# Mutations in a minibinder against bacterial acyl carrier protein

The target is a bacterial acyl carrier protein: MGKVRKIISEKLGVEEEKVVEEAKLIDDLGADSLDLVDLIMDLENEFGVKVDDSDIEKISTVGEVVDYITRKL

The starting binder has 77 residues: PTLLDVLRQIATVLRRFRALARAGEPHSREGRRLYREGQRLIRQAEHILRNDPNINPSMRRLAVDFIVYLKRLFAAN

Every structure and outcome here is computed rather than measured, with each effect judged by comparing predicted complexes.

Trial 1. Lysine goes in place of Leu4, which lies in the binder's first helix and rests against the target's Val51, Asp53 and Ile56. The binder is predicted to end up binding far worse. No reliable pose emerges, probably because a charged amine is costly to bury beside valine and isoleucine.

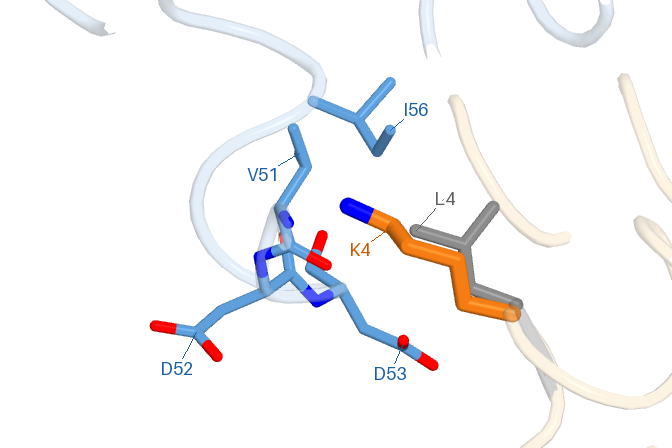
Lysine (orange) in place of Leu4 (gray), overlaid on the earlier pose, with target Val51, Asp53 and Ile56 in blue. Dashes in these pictures mark polar contacts in a single prediction; the description keeps to bonds found in a majority of the models.

Trial 2. The first helix takes arginine in place of Leu3, whose backbone hydrogen-bonds to target Asp53, and lysine in place of Leu14, which grazes target Leu34. This variant is predicted to bind far less favorably than the working design, still the starting sequence. Its position is uncertain. Trading two leucines for charges may disturb the binder's own packing as well as the interface.

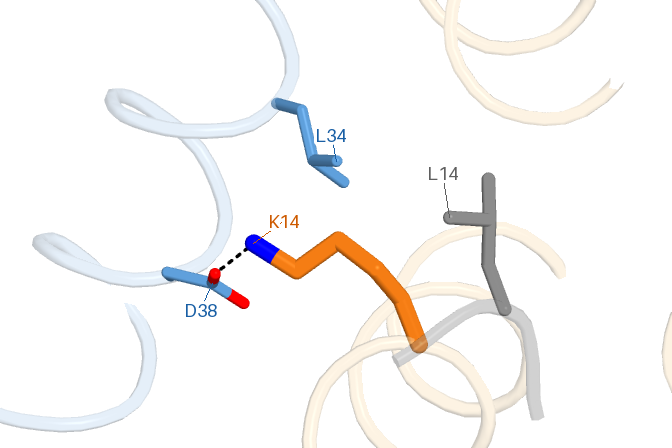
Lysine in place of Leu14, with target Leu34 and Asp38.

Trial 3. Histidine goes in place of Thr2, a loop residue hydrogen-bonded to target Asp53. The third helix takes asparagine in place of Ser58, which brushes target Ile56 and Glu57, and glutamine in place of Met59, which lies against target Asp53 and Ile56. Together they appear to impair predicted binding severely. No dependable complex forms, perhaps because two contacts around Asp53 are altered at once.

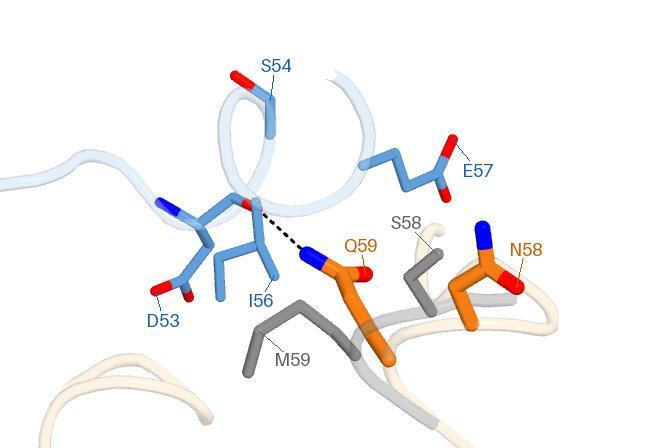
Asparagine in place of Ser58 and glutamine in place of Met59, with target Asp53, Ile56 and Glu57.

Trial 4. Methionine goes in place of Tyr69, a third-helix residue with no consistent target contact. The binder ends up with better predicted binding, and the mutation enters the working design. Met69 settles against target Leu34, as does the binder's Leu14. A flexible nonpolar chain plausibly fits around that leucine more easily than a rigid aromatic ring.

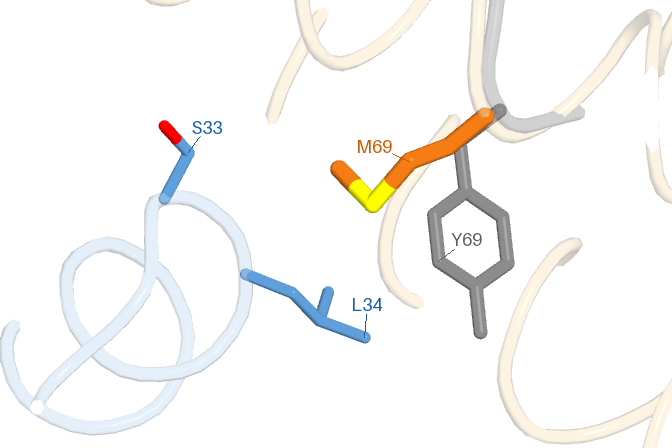
Methionine in place of Tyr69, with target Ser33 and Leu34.

Trial 5. This trial puts alanine in place of Arg8, tryptophan in place of Arg15 and tyrosine in place of Asp65. In the first helix, Arg8 lies along target Met41 and forms a salt bridge with target Glu44, while Arg15 pairs with target Asp38. Asp65, in the third helix, hydrogen-bonds to target Ser33. In the modelled complex, the variant binds far less favorably than the working design. It has no convincing pose, and the loss of several polar pairings is a possible cause.

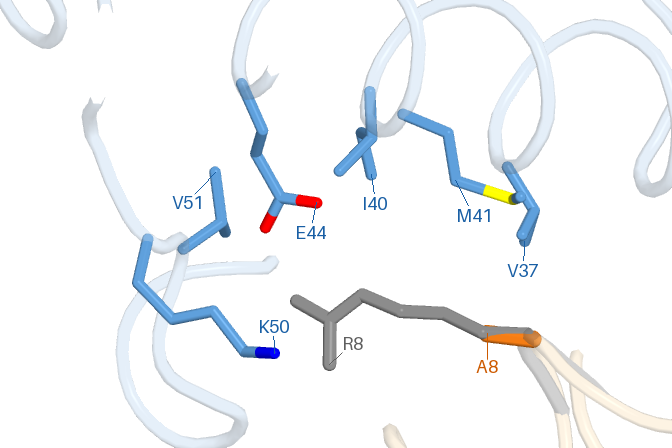
Alanine in place of Arg8, overlaid on the earlier pose, with target Met41, Glu44 and Lys50.

Trial 6. Phenylalanine goes in place of Thr12, which skims target Met41 from the first helix, and histidine in place of both Asp65 and Met69, the partners of target Ser33 and Leu34. The combination appears to weaken modelled binding greatly. The binder cannot be placed reliably, and either added bulk near Met41 or disruption of the third-helix contacts could be responsible.

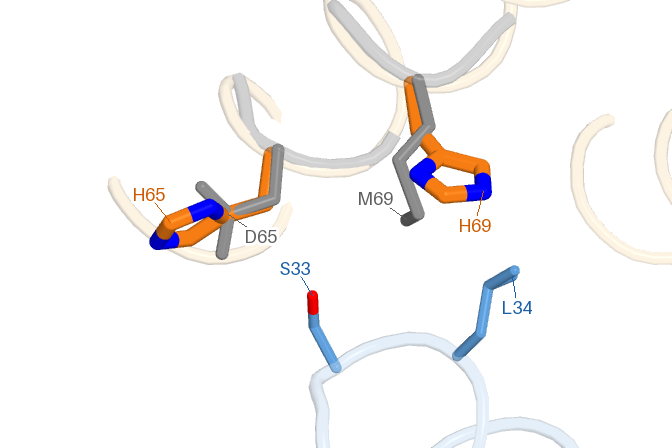
Histidines in place of Asp65 and Met69, with target Ser33 and Leu34.

Trial 7. The first helix takes tryptophan in place of Asp5, which forms a salt bridge with target Lys50, and tyrosine in place of Ala11, which lightly meets target Leu34, Val37, Asp38 and Met41. Predicted binding ends up far worse, with no settled pose. Tryptophan cannot keep the charge pair, and tyrosine may be too large for a position so close to the target's helix.

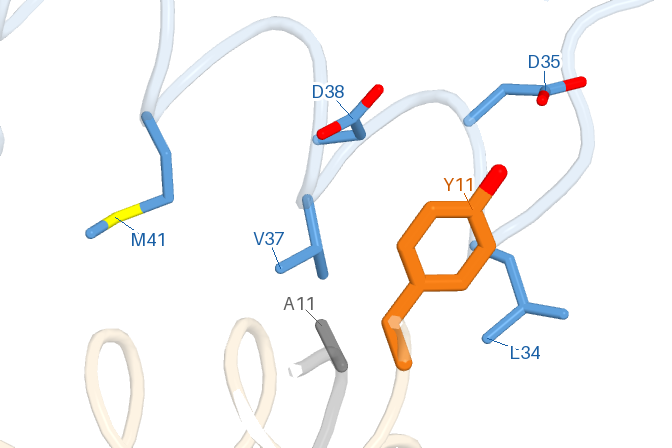
Tyrosine in place of Ala11, with target Leu34, Val37, Asp38 and Met41.

Trial 8. Glutamine goes in place of Met69, which rests on target Leu34. The variant is predicted to bind less favorably than the working design. Gln69 hydrogen-bonds to target Ser33 instead, and the binder's Asp65 stops packing against that serine. Since glutamine and methionine are similar in size, nonpolar contact seems worth more here than another hydrogen bond.

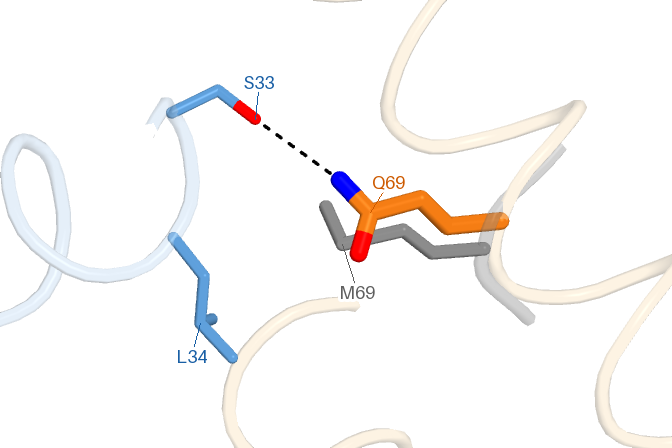
Glutamine in place of Met69, with target Ser33 and Leu34.

Trial 9. The mutations are isoleucine in place of Arg8, alanine in place of Met59 and leucine in place of Asp65, whose target partners include Glu44, Ile56 and Ser33, respectively. They appear to impair computed binding heavily, leaving the pose unresolved. These side chains cannot supply the former salt bridge or hydrogen bonds, and alanine offers little packing surface, so several losses may add up.

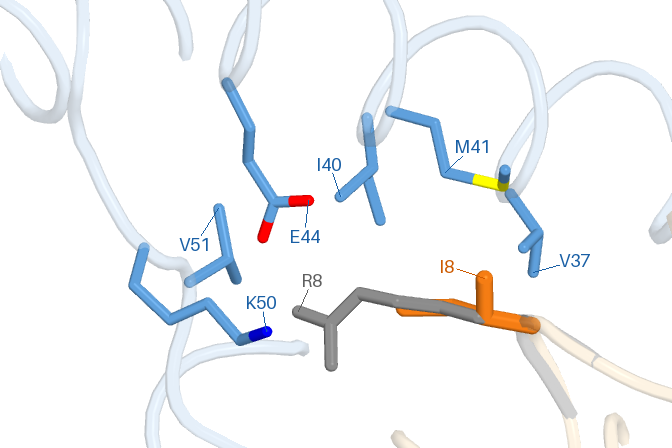
Isoleucine in place of Arg8, overlaid on the earlier pose, with target Met41 and Glu44.

Trial 10. Leucine goes in place of Gly31, a second-helix residue without a lasting target contact. The binder is expected to bind about as well as before, and the working design keeps glycine. Leucine makes no regular contact either, presumably because this position lies away from the interface.

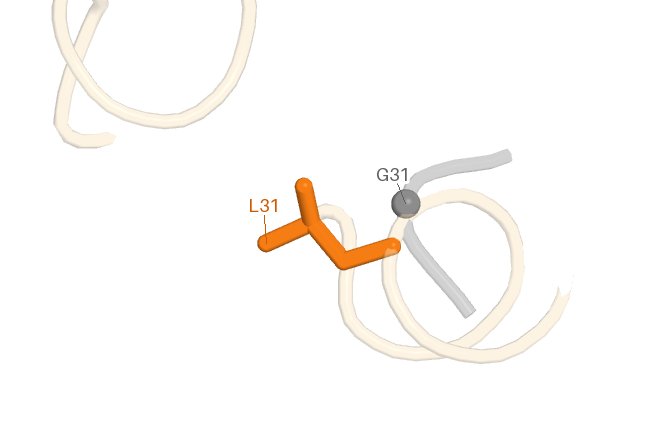
Leucine in place of Gly31, with no target residue near enough to draw.

Trial 11. Arginine goes in place of Asn56, a binder loop residue hydrogen-bonded to the backbone of target Asp53, and aspartate in place of Ser58, which grazes target Ile56 and Glu57. As modelled, the variant binds about as favorably as the working design and is not kept. Arg56 touches target Ser54 and forms a salt bridge with Glu57. Asp58 gains a backbone hydrogen bond to that glutamate but brings a like charge close, so gains and costs may cancel.

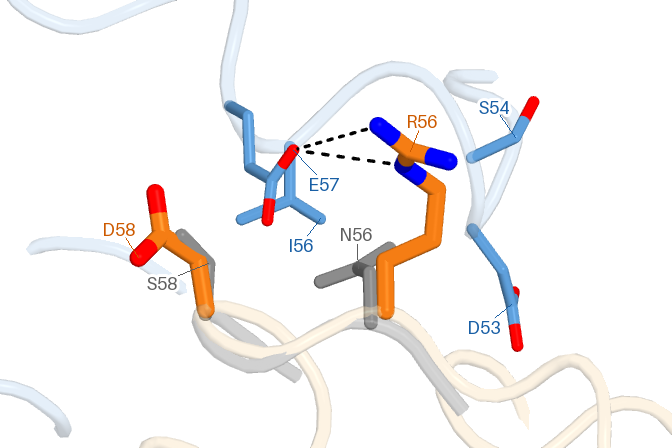
Arginine in place of Asn56 and aspartate in place of Ser58, with target Asp53, Ser54 and Glu57.

Trial 12. Glutamate goes in place of Arg8, the partner of target Glu44, and lysine in place of Met59, which lies on target Asp53 and Ile56. The pair appears to reduce predicted binding sharply. Lys59 gains a salt bridge to Asp53, but Glu8, while touching target Val37 and Met41, sets a negative charge beside Glu44. The binder's Leu14, Asn56 and Met69 also lose contacts. Turning attraction into repulsion at position 8 is a likely contributor.

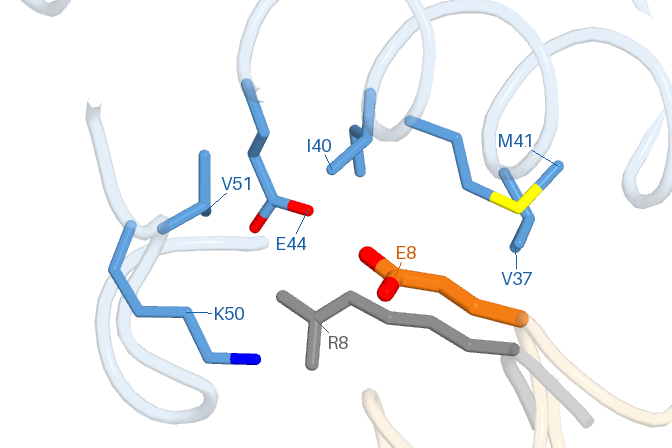
Glutamate in place of Arg8, with target Val37, Met41 and Glu44.

Trial 13. Asparagine goes in place of Leu3 and lysine in place of Leu4. Both leucines hydrogen-bond to target Asp53 through the backbone, and Leu4 also contacts target Val51 and Ile56. Modelled binding ends up far worse, without a trustworthy pose. Lysine alone was similarly damaging in trial 1, so it could explain the whole loss.

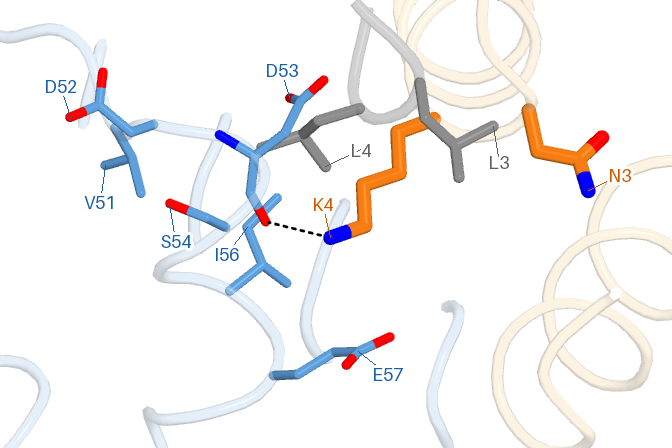
Asparagine in place of Leu3 and lysine in place of Leu4, with target Val51, Asp53 and Ile56.

Trial 14. This trial puts lysine in place of Arg8, glycine in place of Asn56 and methionine in place of Ser58. Arg8 pairs with target Glu44 but sits near the like charge of target Lys50, Asn56 bonds to the backbone of target Asp53, and Ser58 skims target Ile56 and Glu57. The variant is predicted to bind more favorably than the working design, and all three mutations carry forward. Lys8 keeps the salt bridge without approaching Lys50, Met58 covers Ile56, and binder residues 57 to 59 engage Glu57 through packing or backbone hydrogen bonds. Reduced repulsion and the new contacts may both help, although Leu14 and Met69 loosen from target Leu34.

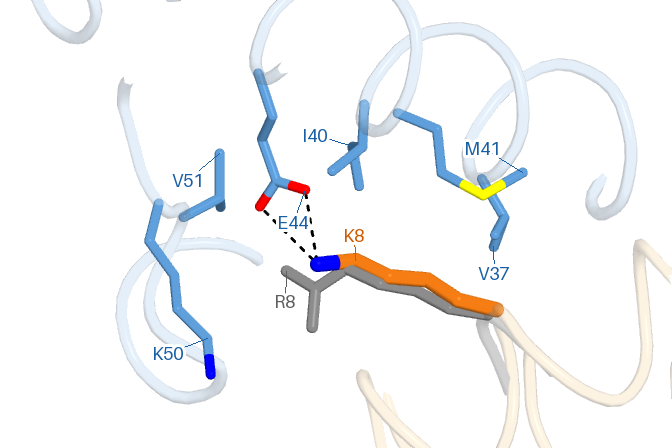
Lysine in place of Arg8, with target Met41, Glu44 and Lys50.

Trial 15. Valine goes in place of Ala11, which brushes target Leu34, Val37, Asp38 and Met41, and arginine in place of Gly56, which just reaches target Glu57. The mutations appear to impair predicted binding. Val11 now presses on Leu34, Val37 and Met41, while Arg56 and Met58 lie against Glu57 and Met59 loses its backbone hydrogen bond there. Despite the added contacts, branched valine may crowd the interface or suit the helix less well than alanine.

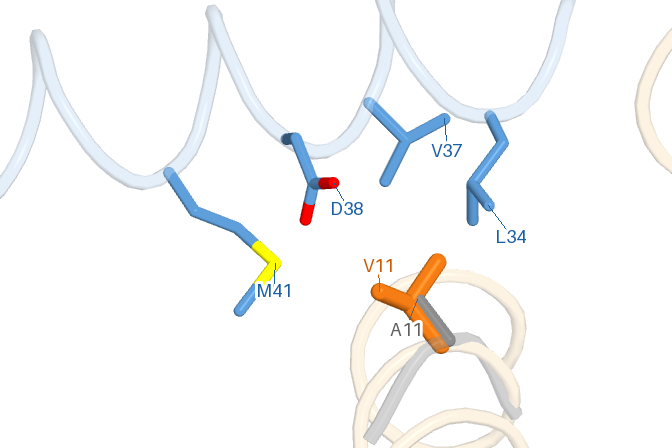
Valine in place of Ala11, with target Leu34, Val37 and Met41.

Trial 16. Arginine goes in place of Gly56 alone, at the edge of target Glu57. Predicted binding ends up about the same, and glycine stays. The contacts around Glu57 shift just as in trial 15, which points to Val11 as the cause of that loss.

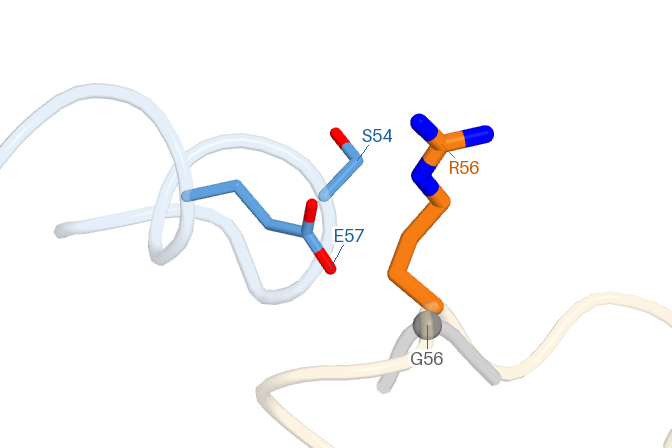
Arginine in place of Gly56, with target Ser54 and Glu57.

Trial 17. Isoleucine goes in place of Arg15, which forms a salt bridge with target Asp38, and threonine in place of Phe66, a third-helix residue lying across target Ser33, Leu34 and Val37. The variant is expected to bind more favorably and becomes the working design. Both new residues make only glancing contact, but the binder's Leu7 and Ala11 now meet Val37 and Leu14 regains Leu34, while Met59 leaves target Ile56. Removing bulk may let the first helix sit closer, though neither mutation can be credited alone.

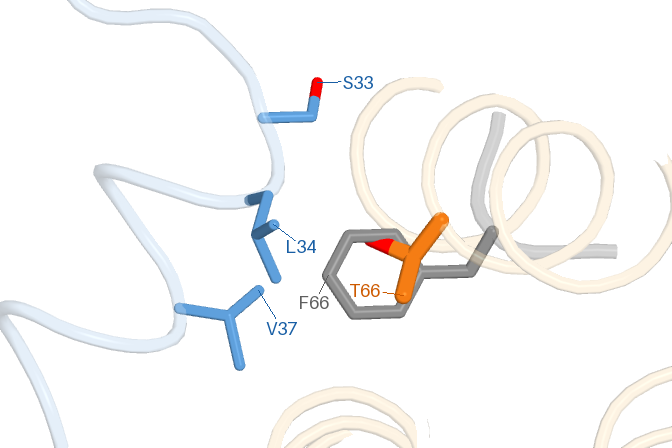
Threonine in place of Phe66, with target Ser33, Leu34 and Val37.

Trial 18. Glutamate goes in place of Asp5, the partner of target Lys50, and leucine in place of Thr66, which grazes target Ser33 and Val37. They appear to have little effect on computed binding and are not kept. The salt bridge survives, and Leu66 contacts target Ser33, Leu34 and Val37. Ile15, Met59 and Leu62 also gain packing, but Leu4 loses target Ile40 and Leu7 loses Val37, suggesting an even trade.

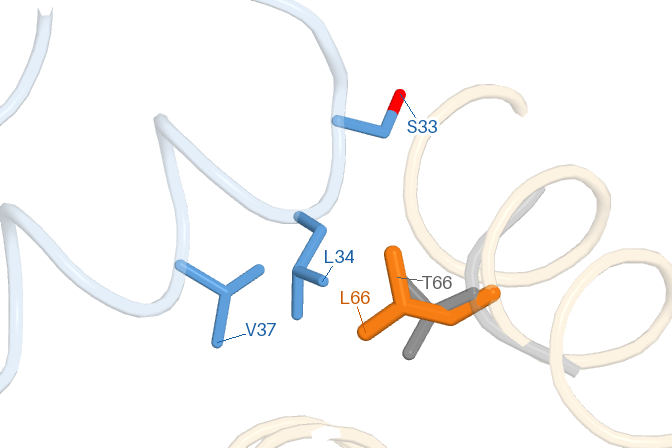
Leucine in place of Thr66, with target Ser33, Leu34 and Val37.

Trial 19. The mutations are tyrosine in place of Lys8, which contacts target Met41 and Glu44, tryptophan in place of Leu14, which rests on target Leu34, and lysine in place of Leu62, which meets target Ser33 and Leu36 from the third helix. The variant is predicted to bind far less favorably than the working design. No clear pose results, and a lost salt bridge, oversized rings or a buried charge could each contribute.

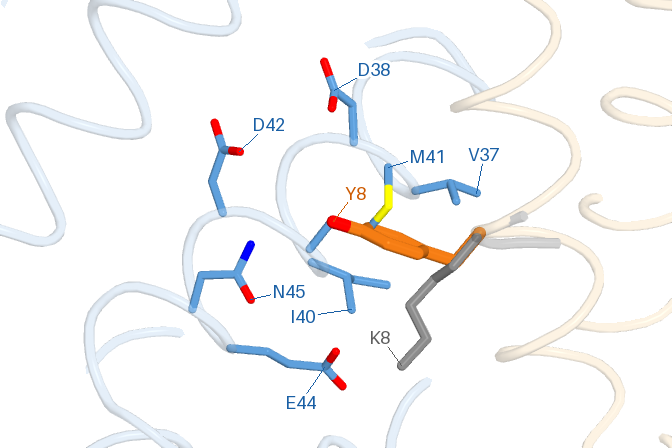
Tyrosine in place of Lys8, overlaid on the earlier pose, with target Met41 and Glu44.

The best design comes from trial 17, carries Lys8, Ile15, Gly56, Met58, Thr66 and Met69, and is predicted to bind far better than the start: PTLLDVLKQIATVLIRFRALARAGEPHSREGRRLYREGQRLIRQAEHILRNDPNIGPMMRRLAVDTIVMLKRLFAAN

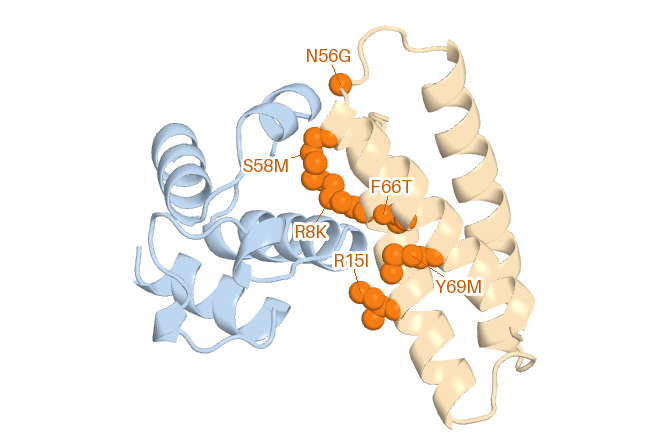
The final complex, with the target pale blue, the binder pale orange and side chains that differ from the start as orange spheres.

The predictions favor a nonpolar binder face edged with complementary polar groups. Leu4 covers target Ile40, Val51 and Ile56, while Leu7 and a small Ala11 meet target Val37. Leu14 and a flexible, nonpolar Met69 share target Leu34, Met58 rests on target Ile56, and Leu62 on target Leu36. Around them, an acid at position 5 pairs with target Lys50, and a positive charge at position 8 with target Glu44. Thr2 and the nearby backbone hydrogen-bond to target Asp53, the backbone at 58 and 59 to target Glu57, and Asp65 to target Ser33.

Binder positions 31, 56 and 66 look more tolerant, and the salt bridge to target Asp38 seems dispensable. The predictions argue against lysine at position 4, added bulk at 11 and glutamine at 69. Every variant that gives up the positive charge at 8 also fares far worse, though each carries other mutations. Extra contacts alone do not ensure better predicted binding, and a close fit of the first helix seems to matter more.